The problem at this site on a GIY-YIG nuclease family protein from Bacillaceae is to cover a largely hydrophobic, helical surface while accommodating the polar side chains and chain terminus around it. Nothing here has been measured: the structures and the effects of edits all come from computational prediction.

Target sequence: MNKYFKDFLIGHNFLPYESWNFIKINHKNDSNHIEEKRKIRETLKNAGCGVYIYTNHKKDVLYVGEGILKDRLVRHYEKTYKDKVKGSPRYDFFNNQKEEMIVYYKSIDNKYERQAIEAMFIVVLQPIYNKILNRQVQ

Starting binder: MSEGEKRREKQRMMELEMRAVIKYLPWLAYSGVSAERIHRLSLEAMEAVVKEFKLSPEEERALKKEMYRRYDKMMREVRAEKRRRQ

Computed backbone of the complex, before any changes:
Amino acid sequence: MNKYFKDFLIGHNFLPYESWNFIKINHKNDSNHIEEKRKIRETLKNAGCGVYIYTNHKKDVLYVGEGILKDRLVRHYEKTYKDKVKGSPRYDFFNNQKEEMIVYYKSIDNKYERQAIEAMFIVVLQPIYNKILNRQVQ
Amino acid sequence: MSEGEKRREKQRMMELEMRAVIKYLPWLAYSGVSAERIHRLSLEAMEAVVKEFKLSPEEERALKKEMYRRYDKMMREVRAEKRRRQ
């Protein structure tokens, strides 16, 4: 199925994701929280819902997700400095990613479409999050 | 890689592919693709998974049962949502 999903993503212009819009988000411990969140909110204020892909400077694919782009990216950034509310694999993952993120994103308004595209990207890209969470709840 | 690790990786990959199929087919239904074409695609997807992971007849029966269960649930939700929008 990997080749089928990859060919589908190419044929529908979802791949290469490197051609998407992107935002750099500083997940390092020294980041200015107010400024970083303001940047996310301003950049994505009109982007609505979509699929997003977290990468680092080594071009590793860390995490693929979908939802309200502005809210999701703010929430993941907040995991770098806010205390753990409860045990969460997603919190632990993002809290441990202490580097600059390059987050590619694409607006997709239709819920069924973005959920399918997210799931296809997870198969094709094999994000680090999904590899280390073989026993994790999604 | 140990045999235990290989088995866990196989199950991980199967679940990821199953999830993508389960999300893809309802999208087609919501978009107006005929039930006949969706059924044909679901059979092709299940056959591809059986071949890729070299499933036994017993594993294949379990896969098909789970695929139908997840698909039926998702399709009920899609049909309900379409009715609300009419």

The binder's first helix lies across the site, its second meets target Met1, and its third reaches target Tyr112. Each trial edits the best design so far, the incumbent, and is compared with it.

## Trial 1: position 48

With glutamate in place of Ala48, the binder is predicted to bind much more weakly. Both side chains touch target Met1 from the second helix, but the binder shifts position, suggesting that a larger, charged group fits poorly there.

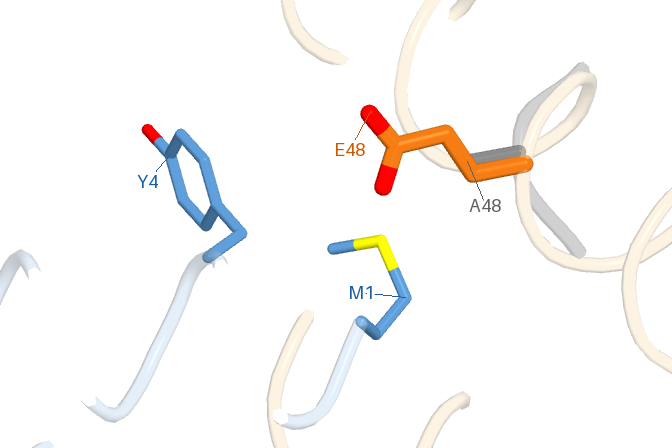
Glutamate (orange) in place of Ala48 (gray), with target Met1 and Tyr4 (blue). Only one of the repeated predictions is pictured each time, with dashes for its possible hydrogen bonds; the text counts only contacts that most of the models share.

## Trial 2: positions 23 and 81

Tryptophan in place of Lys23, with leucine in place of Glu81, is predicted to be very harmful. In the incumbent, Lys23 lies against target Gln115, Ala116 and Ala119, while Glu81 forms a salt bridge with target Lys111 and hydrogen-bonds to target Tyr112. The variant cannot be placed reliably, and neither edit can be blamed alone.

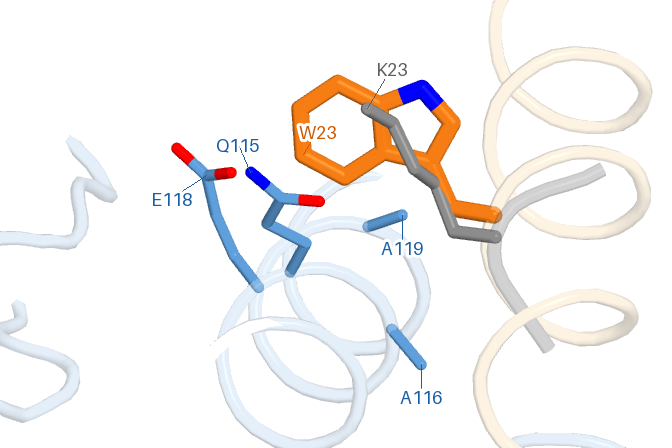
Tryptophan in place of Lys23, with target Gln115, Ala116, Glu118 and Ala119.

## Trial 3: position 49

Methionine in place of Val49 is predicted to be helpful, and it is carried forward. Valine only grazes target Met1, whereas methionine rests against it, probably thanks to its longer, flexible chain. Binder Val21 also gains contact with that residue, although binder Lys23 leaves target Ala119.

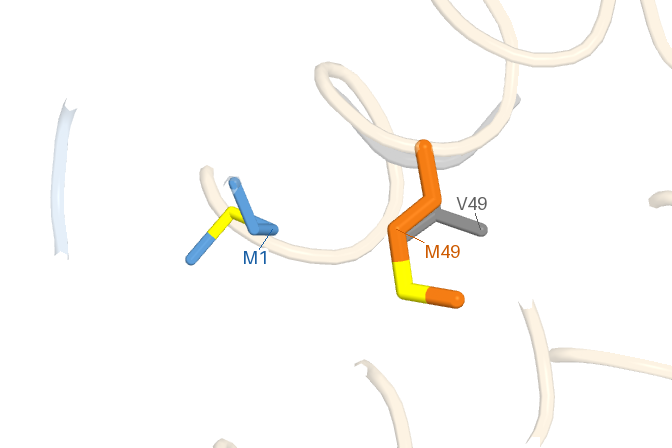
Methionine in place of Val49, with target Met1.

## Trial 4: positions 12 and 17

Serine in place of Arg12 and leucine in place of Glu17 give a design predicted to bind much more weakly. Serine lacks arginine's hydrogen bond to target Gln126 and its contact with target Lys131. Leucine still touches target Met1 and Val123 and adds Phe5, but binder Ala45 loses target Met1. The losses apparently outweigh the added hydrophobic contact.

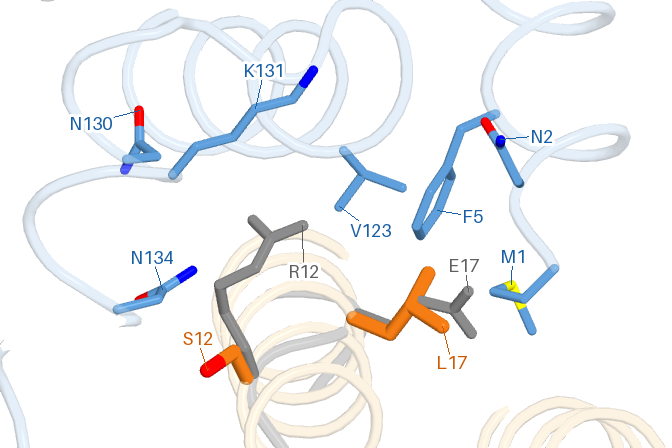
Serine in place of Arg12 and leucine in place of Glu17, with target Met1, Phe5, Val123, Lys131 and Asn134.

## Trial 5: positions 12 and 49

Pairing lysine in place of Arg12 with arginine in place of Met49 is predicted to be very harmful. Lysine keeps the charge and the contact with target Asn134, yet loses target Gln126 and Lys131. Binder Arg49 still touches target Met1, while binder Ala45 no longer does. The missing hydrogen bond, the charge beside a hydrophobic residue, or both could be responsible.

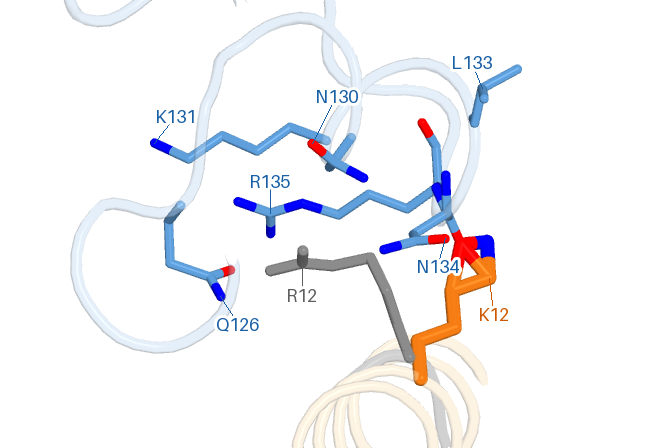
Lysine in place of Arg12, with target Gln126, Lys131 and Asn134.

## Trial 6: position 49

With alanine in place of Met49, the binder is predicted to bind more weakly. Alanine makes no lasting contact with target Met1, supporting the idea that reach matters. Elsewhere, binder Lys23 regains target Ala119, and target Tyr112 trades binder Val78 for Pro26.

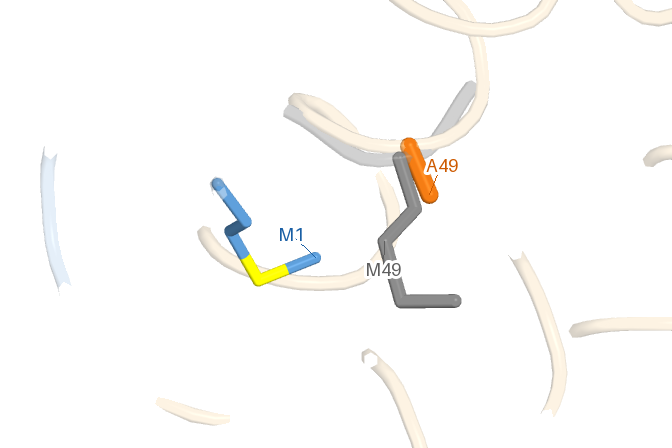
Alanine in place of Met49, with target Met1.

## Trial 7: position 16

Glutamate in place of Leu16 is predicted to be severely harmful. Leucine sits on the first helix against target Ile122, and the variant has no dependable binding arrangement. A likely reason is the cost of stripping water from a carboxylate against a hydrocarbon side chain.

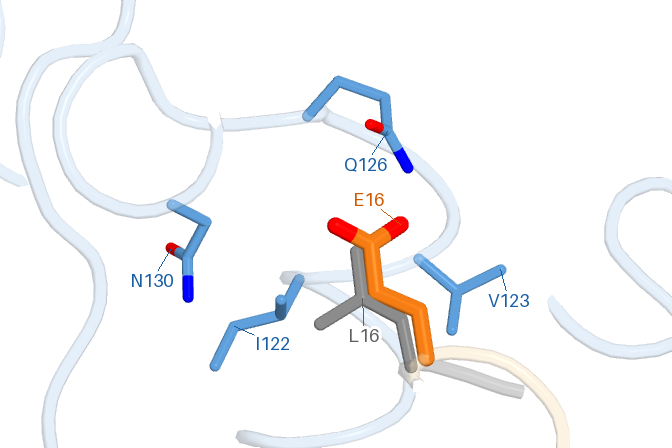
Glutamate in place of Leu16, overlaid on the incumbent's pose, with target Ile122, Val123, Gln126 and Asn130.

## Trial 8: positions 27 and 81

A binder with glutamine in place of Trp27 and leucine in place of Glu81 is predicted to bind far more weakly. Tryptophan spans target Phe8, Tyr112, Glu113, Ala116 and Ile117, a patch that a smaller, polar amide probably cannot cover. However, the variant's placement is uncertain, and the Glu81 edit, shared with trial 2, could also be responsible.

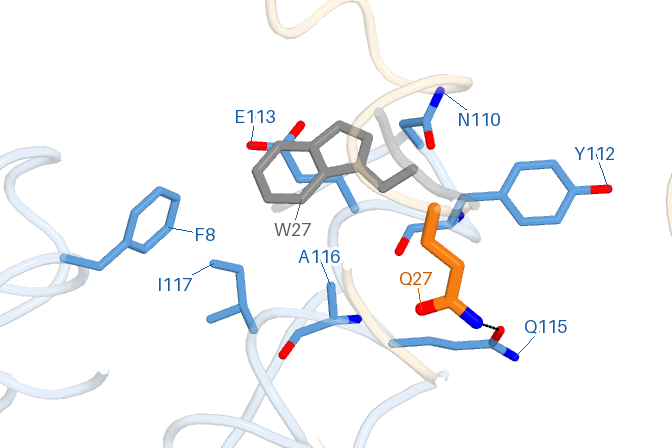
Glutamine in place of Trp27, with target Phe8, Tyr112, Glu113, Ala116 and Ile117.

## Trial 9: positions 12 and 24

Together, glutamate in place of Arg12 and phenylalanine in place of Tyr24 are predicted to be harmful. Glutamate gives up target Gln126 and Lys131 but forms a salt bridge with target Arg135. Phenylalanine stays against target Tyr4, Phe8 and Met120, without the hydroxyl that hydrogen-bonds to Tyr4. Binder Val21, Lys23 and Val78 also lose contacts, so the cause may be shared.

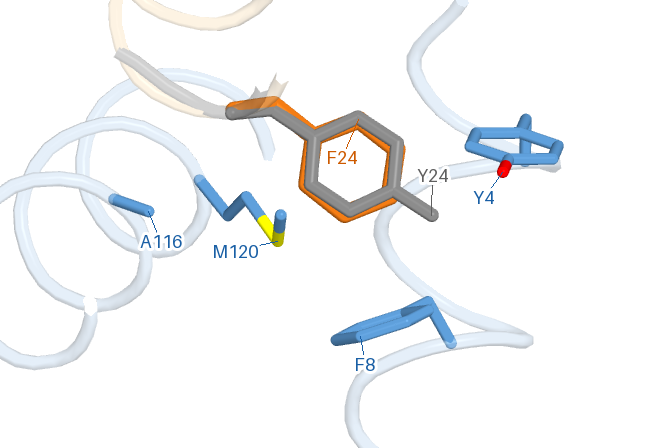
Phenylalanine in place of Tyr24, with target Tyr4, Phe8 and Met120.

## Trial 10: positions 13 and 30

With histidine in place of Met13 and methionine in place of Tyr30, the binder is predicted to bind more tightly, and both edits enter the incumbent. Histidine keeps the contact with target Gln126 and adds a hydrogen bond to it. Methionine, like tyrosine, touches target Tyr112, where binder Pro26 arrives and Val78 leaves. Binder Lys23 exchanges target Ala116 for Ala119, and binder Glu81 loses its salt bridge. The new hydrogen bond may contribute, but neither edit is tested alone.

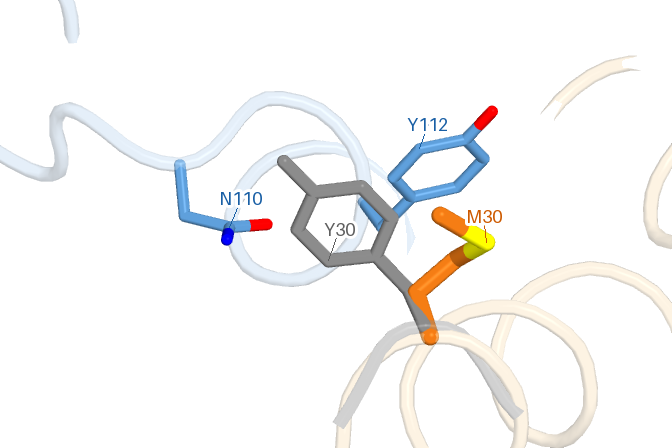
Methionine in place of Tyr30, with target Asn110 and Tyr112.

## Trial 11: position 13

Asparagine in place of His13 is predicted to be harmless, with no clear gain, so histidine stays. Asparagine loses the packing against target Gln126 but keeps the hydrogen bond, suggesting that polar pairing matters more than ring surface.

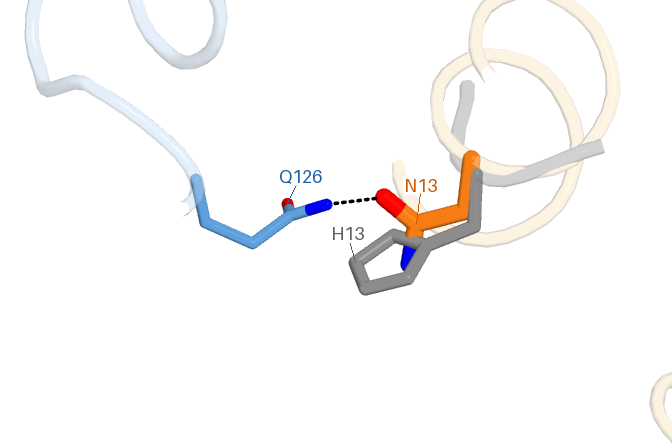
Asparagine in place of His13, with target Gln126.

## Trial 12: position 17

Tryptophan in place of Glu17 is predicted to be very harmful. In the incumbent, glutamate touches target Met1 and Val123 and hydrogen-bonds to the Met1 backbone. Tryptophan instead meets target Asn2, Tyr4 and Phe5, while binder Tyr24 loses target Tyr4 and binder Val21 loses target Met1. The bulky ring seems to disrupt its neighbours' interactions.

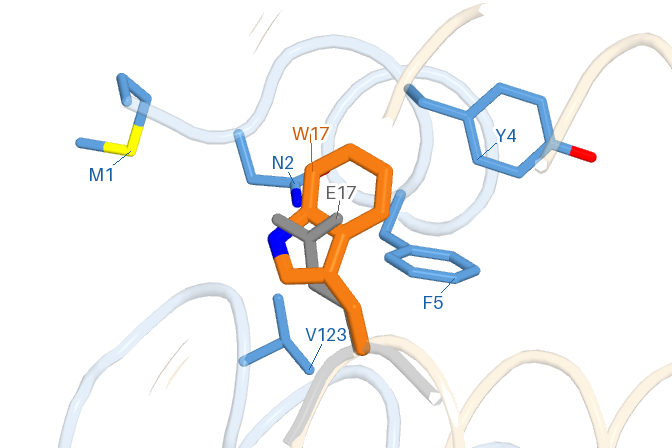
Tryptophan in place of Glu17, with target Met1, Asn2, Tyr4, Phe5 and Val123.

## Trial 13: position 45

With serine in place of Ala45, the binder is predicted to bind about as tightly, and the incumbent stands. Both residues touch target Met1, so a small hydroxyl appears tolerable on this part of the second helix.

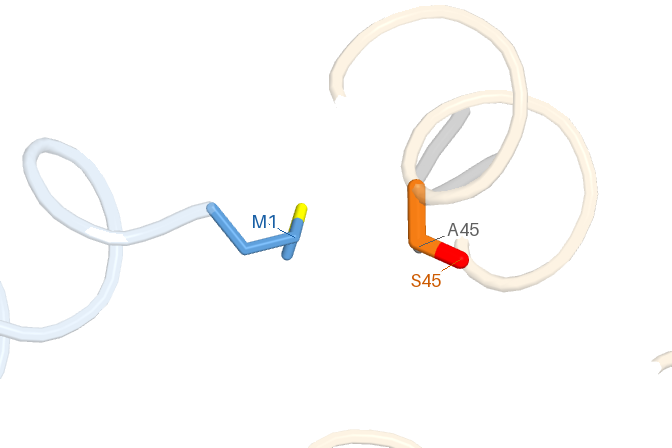
Serine in place of Ala45, with target Met1.

## Trial 14: positions 7 and 85

Glutamate in place of Arg7, with glutamine in place of Arg85, is predicted to be roughly neutral, and neither is kept. Binder position 7 makes no consistent target contact either way, and position 85 loses only a faint brush with target Tyr112. Both probably lie too far out to matter much.

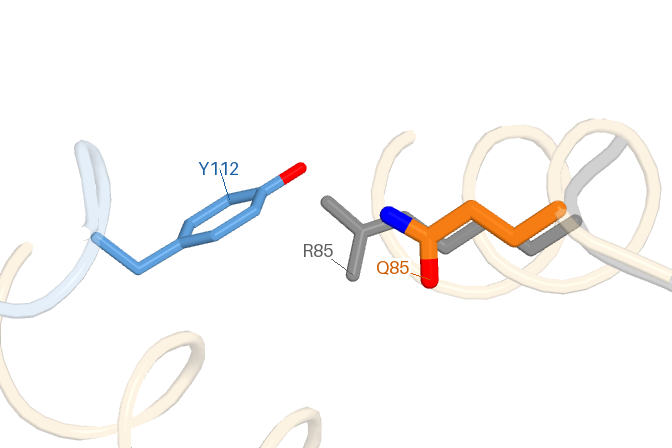
Glutamine in place of Arg85, with target Tyr112.

## Trial 15: positions 12 and 17

Alanine in place of Arg12 plus proline in place of Glu17 is predicted to be severely harmful. The edits remove side chains that hydrogen-bond to target Gln126 and the Met1 backbone, and no trustworthy complex emerges. Proline, lacking a backbone amide hydrogen, may also distort the first helix.

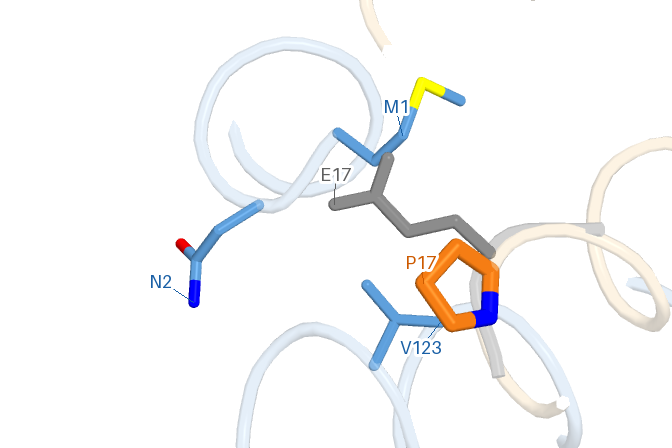
Proline in place of Glu17, with target Met1, Asn2 and Val123.

## Trial 16: positions 49 and 52

Given arginine in place of Met49 and methionine in place of Glu52, the binder is predicted to bind far more weakly. In this incumbent, Met49 only skims target Met1, while Glu52 hydrogen-bonds to its backbone. Losing that bond or introducing arginine could be costly, but the variant's position is too uncertain for contacts to tell.

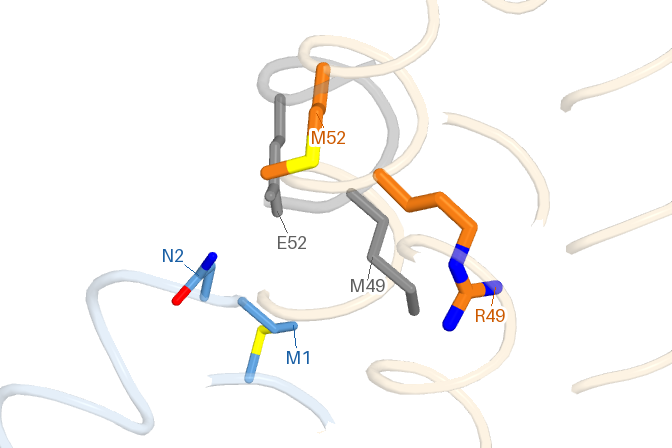
Arginine in place of Met49 and methionine in place of Glu52, overlaid on the incumbent's pose, with target Met1 and Asn2.

## The design and its lessons

The best design overall comes from trial 10. It carries His13, Met30 and Met49, and is predicted to bind much more tightly than the start, with a confidently modelled interface.

Final binder: MSEGEKRREKQRHMELEMRAVIKYLPWLAMSGVSAERIHRLSLEAMEAMVKEFKLSPEEERALKKEMYRRYDKMMREVRAEKRRRQ

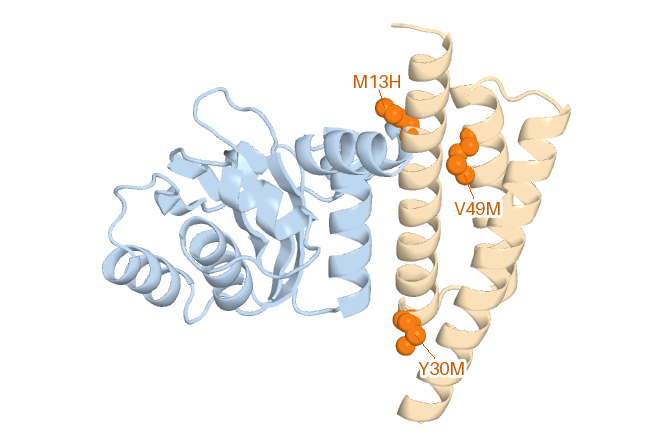
The final complex, with the target pale blue, the binder pale orange and side chains that differ from the start as orange spheres.

The predictions favor a first helix with a hydrophobic centre: binder Leu16 against target Ile122, small Ala20 against target Phe5 and Ala119, and aromatic Tyr24 and Trp27 around target Phe8. Near target Gln126, they favor arginine at binder position 12 and a hydrogen-bonding histidine or asparagine at 13. Support for binder Arg12, Tyr24 and Trp27, and for Met30 and Glu81 beside target Tyr112, rests on contacts and paired edits only.

Around target Met1, the favored binder has small residues at 45 and 48, methionine at 49, and glutamates at 17 and 52 to hydrogen-bond to the backbone. The predictions argue against glutamate at 16 or 48, tryptophan at 17 and short side chains at 49, and, less conclusively, against proline at 17 and arginine at 49.